The surface covered by the starting binder, a 79-residue minibinder, consisted mainly of an alanine-rich helix near the target's N-terminus and the edge of a neighboring strand. The target was pyridoxine/pyridoxamine 5'-phosphate oxidase from Xanthomonas campestris pv. campestris.

Target sequence: MTDLYAEALATFATLYAEAQNSAEIEASAMTVATANLDGRPSARTVLLKAFDARGFVFYTHLDSAKGRDLQTHPQAALLFLWRSLREAGIQVRIEGGVQLVSADESDAYFASRPRMSQIGAWASLQSQTLGSREEFEAAIAKVEATFDGRDVPRPDGWGGFRVVPQAFEFWYGAKFRLHERWRYEADAASHWSKRMLYP

Starting binder: GSEEALEFVLEFMSKLKKAELKKVYKKTEKGKKYLVFVVEVEMGNGKKSYYEFWFEINPNNPDEATLVNVKYSPEDDDD

Co-folded model of the target and the binder:
């Protein structure tokens, strides 16, 4: 472990806090890029839920396309874009291997969510094969009735992924095309380096 | 040192419109000693989020502390 990893993590935290303080509609929104075993990529927006030195966490249905990709090919790229930050926007890229979040940690996070979000997670699992919004709303009502008067447990098919960083890339937009790009990258021995890139 | 750690945290806070240093404490985990700062940051929607800065204290020179972890969590709903 090097001071450079802690520096990259702290740099991310600073920019993320600025984004949360800003006019960004949803600072936690990030693109997650995954690939299947054949190397076919796909990407979608998810919400960052937590991070620390172990990595960056989001939660999802495990039988989604991203969930299947990550369980079979556990590599991901994350992209944050905060266009309102600093002079001309900030982009952050994070790349790394992926681990499944433990059941205990996933249970604790699920329990902290609003009840209607918990019910929604169950309803979306039941409605994956349904073809209409009305069927989804009916699934919500059924799940509400099922757990009436009780805590809602985490569904087995809902869990978290942790992206363990091997690279950070910070892009700082600037006027007159004077953009700065800084890359932090770990080698196979987990020794970190930092360098400036051409725009 | 501990002065450098506080300076780091204050600089982090200086970039934010609404941030408050909520806790400073020492902790020992797995034989290592840490100085921990907890900063509360108000988000644009009025909700709070929490940033923990963990500095490992050098056992051979207690005036030296090195940033080793940053932990983030959204507003704690532990009410």
């Amino acid at each position: 472990m090097t001071d450079l990893y802690a520096e990259a993590l702290a740099t991310f935290a600073t920019l993320y806090a600025e984004a949360q303080n800003s006019a960004e509609i949803e600072a936690s929104a990030m693109t997650v890029a995954t690939a299947n075993l054949d190397g076919r990529p796909s990407a979608r927006t998810v919400l960052l839920k937590a991070f620390d030195a172990r990595g960056f966490v989001f939660y999802t249905h495990l039988d989604s396309a991203k969930g299947r990709d990550l369980q079979t090919h556990p590599q991901a790229a994350l992209l944050f874009l905060w266009r309102s930050l600093r002079e001309a926007g900030i982009q952050v890229r994070i790349e790394g291997g992926v681990q499944l979040v433990s059941a205990d940690e996933s249970d604790a996070y699920f329990a902290s969510r609003p009840r209607m979000s918990q019910i929604g997670a169950w309803a979306s699992l039941q409605s994956q094969t349904l073809g209409s919004r009305e069927e989804f709303e009916a699934a919500i009502a059924k799940v509400e009735a099922t757990f009436d008067g009780r805590d809602v447990p985490r569904p087995d098919g809902w869990g978290g992924f942790r992206v363990v960083p091997q690279a950070f890339e910070f892009w700082y937009g600037a006027k007159f095309r004077l953009h700065e790009r800084w890359r932090y990258e770990a080698d196979a021995a987990s020794h970190w380096s930092k360098r400036m890139l051409y725009p | 040192g501990s002065e450098e750690a506080l300076e780091f945290v204050l600089e982090f806070m200086s970039k934010l419109k609404k941030a408050e240093l909520k806790k400073v404490y020492k902790k020992t985990e797995k034989g290592k000693k840490y100085l921990v700062f907890v900063v509360e940051v108000e988000m644009g929607n009025g909700k709070k989020s929490y940033y923990e800065f963990w500095f490992e204290i050098n056992p051979n020179n207690p005036d030296e502390a090195t940033l080793v972890n940053v932990k983030y969590s959204p507003e704690d709903d532990d009410d």

Every structure and binding outcome described here was computed, not measured. Each design was made from the working design, meaning the best binder up to that point, and compared with it. Changes always refer to binder residues.

## Design 1: L16F/M43N/N69S

Binder loop residue L16 lay against target A17, E18 and N21. From the binder's strands, M43 touched target Q20, and N69 hydrogen-bonded to the backbone of target A53. Introducing L16F/M43N/N69S sharply lowered predicted affinity, and the starting binder stayed. No reliable bound arrangement emerged, so the contacts could not explain the loss.

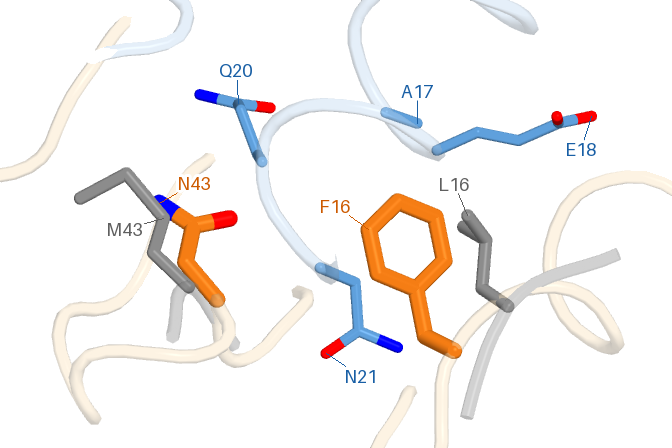
L16F and M43N beside target A17, E18, Q20 and N21, with old side chains gray, new ones orange and target residues blue. Each close-up shows one of several predicted models, with close polar atoms joined by dashes; the text counts only contacts that most of the models share.

## Design 2: F8Y

F8, in the binder's first helix, rested on target A10. F8Y left the modelled hold about as it was and was not kept. The tyrosine only grazed A10, suggesting that close contact here mattered little.

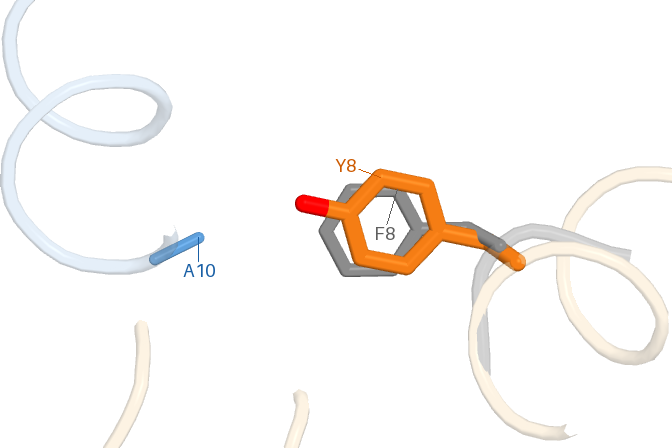
F8Y beside target A10.

## Design 3: F12Y/T66Y/K71V

Binder helix residue F12 covered target T14 and A17. On the binder's fourth strand, T66 brushed target D3, and K71 leaned on target D52. The variant was predicted to be affinity-lowering and was dropped. Binder Y12 and V71 retained the old partners, while Y66 found no stable one, leaving no clear structural explanation.

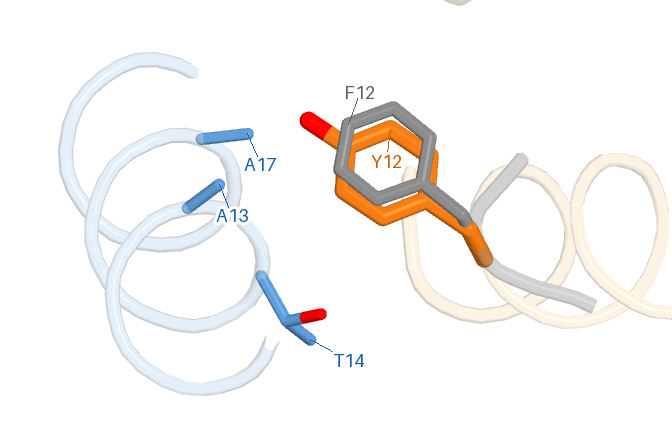
F12Y beside target A13, T14 and A17.

## Design 4: F12H/G44H/Y72F

Besides F12, these changes replaced binder loop residue G44, whose backbone paired with that of target Q20, and fourth-strand Y72. That tyrosine contacted target Y16, Q20 and F51, hydrogen-bonding to Q20 and pairing backbones with F51. The predicted bond with the target was about as strong as in the working design, which stayed.

Binder H12 hydrogen-bonded to target T14, and H44 reached target S22 and A23. Binder F72 lost the Q20 bond but preserved ring packing and backbone pairing. The hydroxyl may have been dispensable, or the other changes may have compensated.

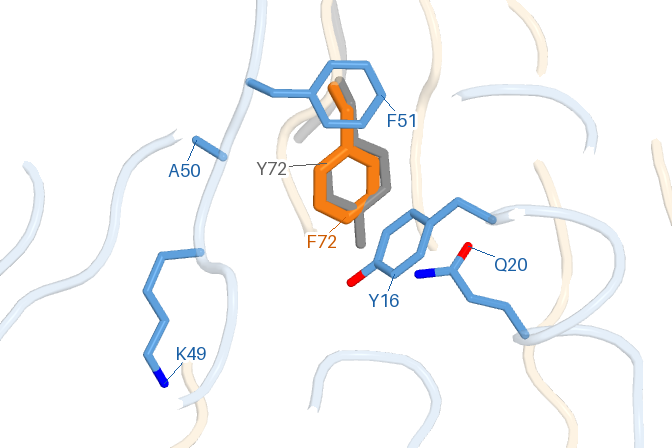
Y72F among target Y16, Q20, K49, A50 and F51.

## Design 5: K15Y/K71H/Y72D

Binder helix residue K15 touched target T14 and E18, near the similarly charged target R86, while binder K71 and Y72 lined the target strand. Compared with the working design, this binder showed a large predicted loss of affinity and was discarded. It could not be placed on the target with confidence. Putting a short, charged aspartate among aromatic rings was a plausible cause, though not an isolated one.

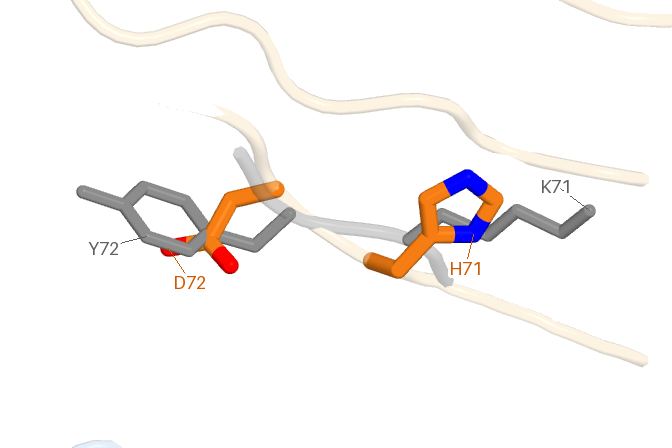
Y72D and K71H, with the old binder laid onto the new pose and no target residue near enough to draw.

## Design 6: G44H/L67M/K71W

Binder G44 paired with target Q20, while fourth-strand L67 and K71 touched target A6 and D52, respectively. Introducing these changes left computed affinity essentially unchanged, and none was kept. Binder H44 added a hydrogen bond to the backbone of target S22, M67 shifted to target A10, and W71 stayed on target D52. Binder N69 lost its packing against target A53, so gains and losses may have cancelled.

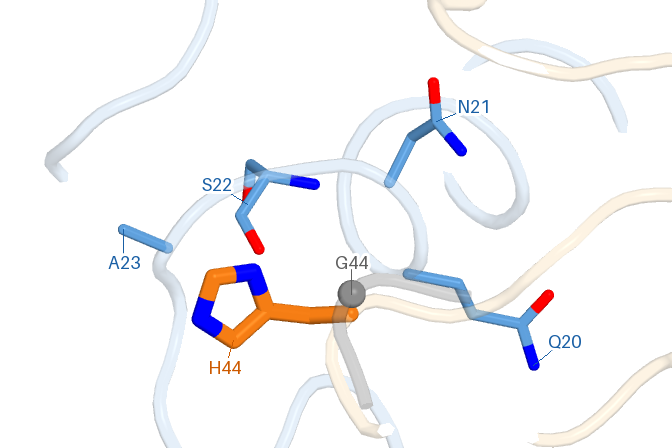
G44H beside target Q20, N21, S22 and A23.

## Design 7: S14G/M43R/D77G

Binder M43 lay against target Q20, whereas S14 in the binder's helix and D77 in its tail had no lasting contacts. Introducing S14G/M43R/D77G greatly raised predicted affinity, and this became the working design.

Binder R43 still touched target Q20, and G14 remained unengaged. The tail, however, settled onto the target: G77 paired backbones with target S112, while binder D79 made a backbone hydrogen bond to target K49 and rested on target P114. Glycine's flexibility may have allowed this fit, although its contribution was not tested alone.

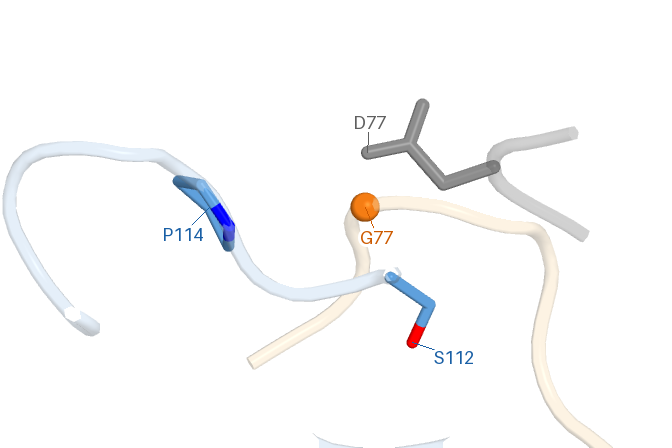
D77G near target S112 and P114, with the old binder laid onto the new pose.

## Design 8: L16Q/N69Y/D79K

Binder L16 sat on the target helix, and N69 on target A53. Besides contacting target K49 and P114, binder D79 formed a salt bridge with target R113 and a hydrogen bond with target S117. The changes left the predicted hold roughly as it was and were not adopted. The binder docked differently, with none of the new residues steadily engaged, so the tie said little about the original contacts.

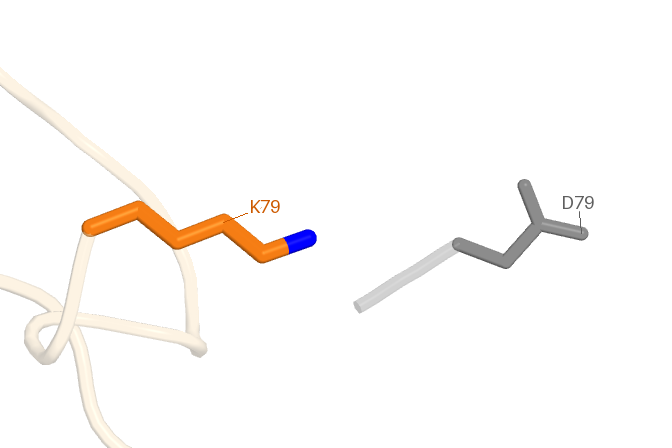
D79K, with the old binder laid onto the new pose and no target residue near enough to draw.

## Design 9: K17N/R43L/Y72W

The backbone of binder loop residue K17 bonded to target N21, R43 touched target Q20, and Y72 nestled among target Y16, Q20, A50 and F51. The variant was computed to be affinity-lowering and was set aside. Binder N17 and L43 preserved the old contacts. W72 spread to target L48 and K49 but lost Q20, and binder D79 lost its bond to K49. The larger ring may have crowded the tail.

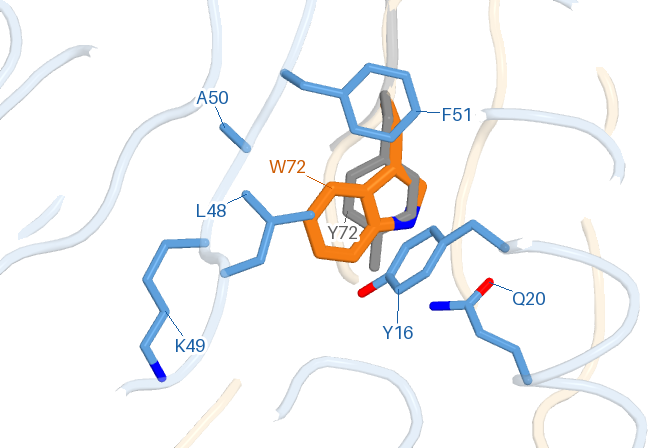
Y72W among target Y16, Q20, L48, K49, A50 and F51.

## Design 10: Y51F/A65M/D76P

Y51, on the binder's third strand, covered target A13 and A17 and hydrogen-bonded to target Q20 and the A17 backbone. Binder A65, on the fourth strand, had no steady partner, and tail residue D76 skimmed target S112. The modelled bond was stronger than in the working design, so all three changes were carried forward.

Binder F51 gave up the hydrogen bonds and contacted target A13, Y16 and A17, while binder M65 and P76 made no stable contacts. A nonpolar ring may have suited this hydrophobic patch, or proline may have steadied the tail.

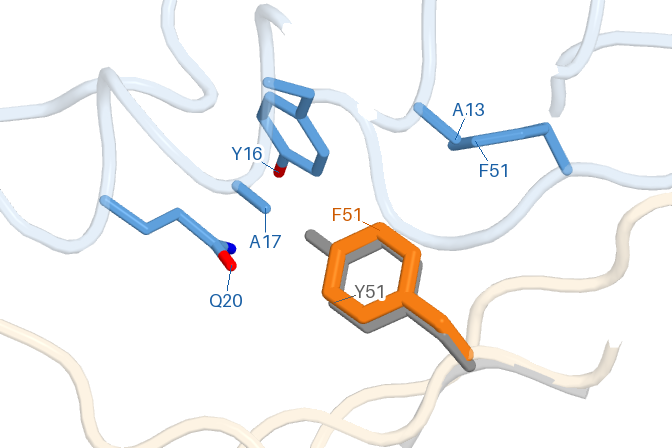
Binder Y51F beside target A13, Y16, A17, Q20 and F51.

## Design 11: S49L/V70W/D79M

On the binder's strands, S49 hydrogen-bonded to target Q20, and V70 fitted against target L9 and A10. Binder D79 held the salt bridge to target R113. This binder showed a large loss of predicted affinity and was rejected. Its pose shifted, with W70 meeting target I25 and binder L49 and M79 unengaged. Tryptophan may have been too bulky for the valine's place, though the lost polar bonds could also have mattered.

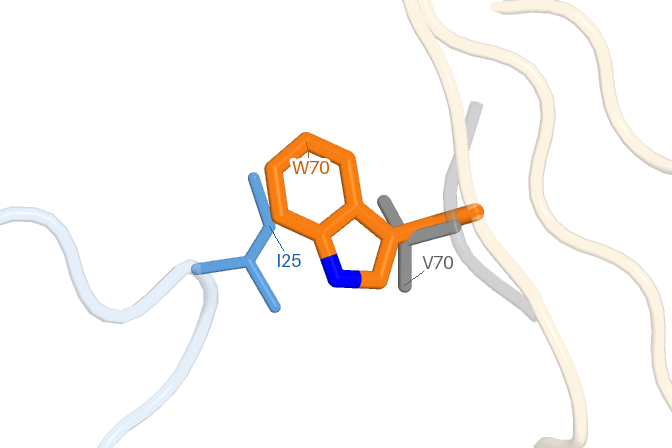
V70W near target I25, with the old binder laid onto the new pose.

## Design 12: G44S

Binder G44 met target Q20 through backbone pairing alone. Introducing G44S increased predicted affinity, and the change joined the working design. Serine preserved the pairing and added hydrogen bonds to the backbones of target Q20 and S22. Its small hydroxyl probably suited the exposed backbone at the helix end. Histidine, tried only in combinations, had not made the extra Q20 bond.

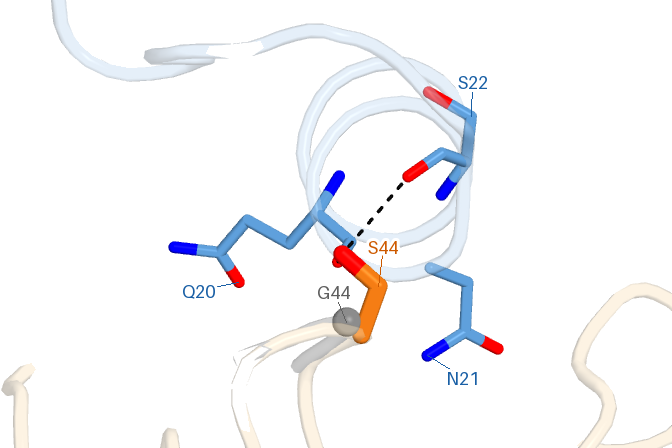
G44S beside target Q20, N21 and S22.

## Design 13: L16N/Y72M/P74E

Binder L16 covered target A17, E18 and N21, Y72 sat against target Y16, A50 and F51, and nearby P74 grazed target K49. The changes left the modelled hold far looser and were dropped. Binder N16 hydrogen-bonded to target A17 and N21, and E74 to target Y16 and Q20, while M72 retained backbone pairing. However, binder K17, S44 and G77 lost their bonds to target N21, S22 and S112, respectively. The new polar contacts apparently could not offset those losses and the missing ring.

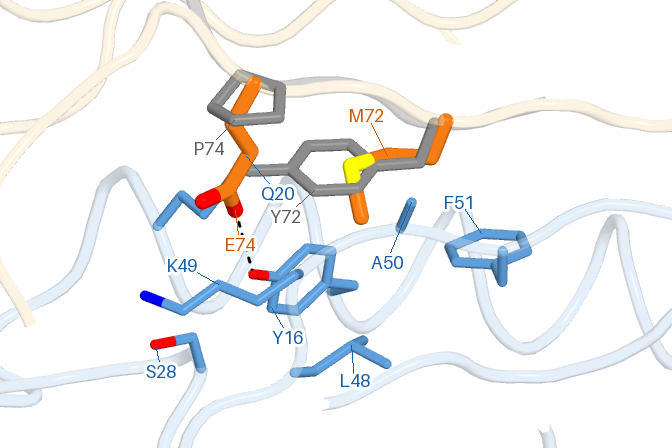
Y72M and P74E among target Y16, Q20, S28, L48, K49, A50 and F51.

## Design 14: K18N/E42S/D79Y

On the binder's first two strands, K18 brushed target N21, and E42 bonded to it through its backbone. Binder D79 paired with target R113. The variant was predicted to be strongly affinity-lowering and was not kept. Binder N18 and S42 behaved like their predecessors. Y79 made broad contact with target Y109, S112, R113 and P114, but the salt bridge disappeared, as did the pairing of binder G77 with S112. Those interactions may have been worth more than the added packing.

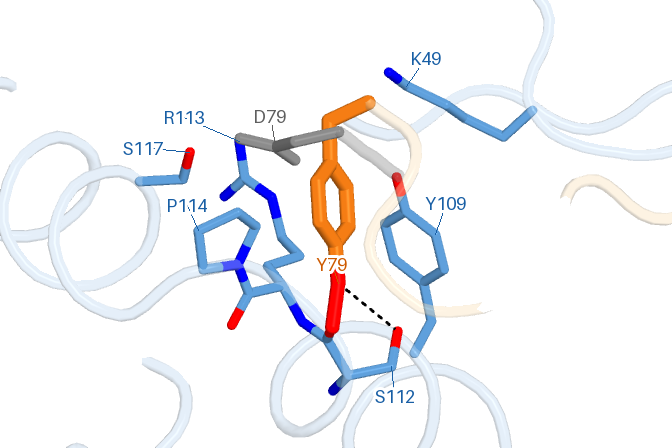
D79Y among target K49, Y109, S112, R113, P114 and S117.

## Design 15: Y72I

Binder Y72 lay against target Y16, A50 and F51 and hydrogen-bonded to target Q20. In the Y72I variant, the predicted bond was far weaker than in the working design, which stayed. No trustworthy pose was obtained. The short, branched isoleucine probably could not replace a flat aromatic ring.

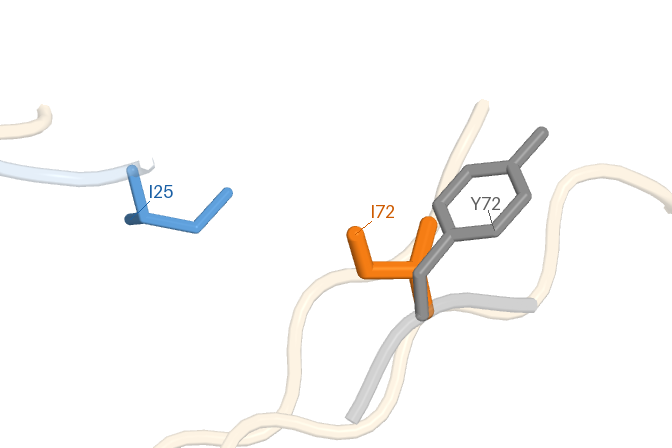
Y72I with target I25, the old binder laid onto the new pose.

## What the predictions favored

The best design carried S14G/M43R/G44S/Y51F/A65M/D76P/D77G. Its interface was modelled confidently, and it was predicted to bind far better than the starting binder.

Final binder: GSEEALEFVLEFMGKLKKAELKKVYKKTEKGKKYLVFVVEVERSNGKKSYFEFWFEINPNNPDEMTLVNVKYSPEPGDD

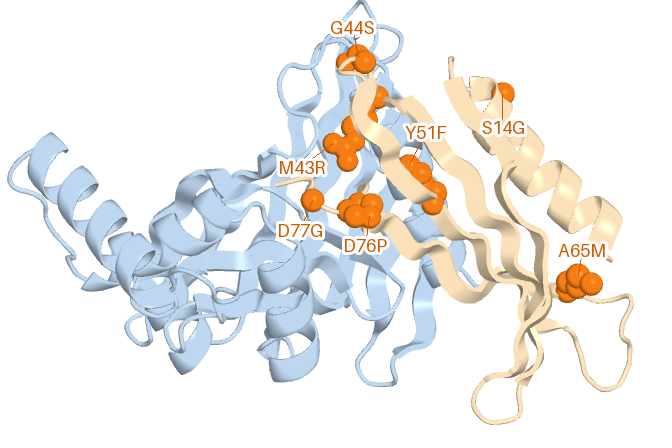
The whole final complex, with the target pale blue, the binder pale orange and side chains that differ from the start as orange spheres.

The predictions favored tyrosine at binder position 72, against target Y16, A50 and F51, with phenylalanine tolerated in one combination. They also favored a small hydrogen-bonding serine at binder position 44, beside target Q20 and S22. Single changes supported both the tyrosine and the serine.

Less certain, because they came from combined changes, were the preferences for nonpolar binder F51 and V70 over the target helix, and for a tail with G77 against target S112 and acidic D79 beside target R113. The predictions argued against nonaromatic residues at binder position 72 and, more tentatively, against tryptophan at 70 or 72 and large uncharged residues at 79.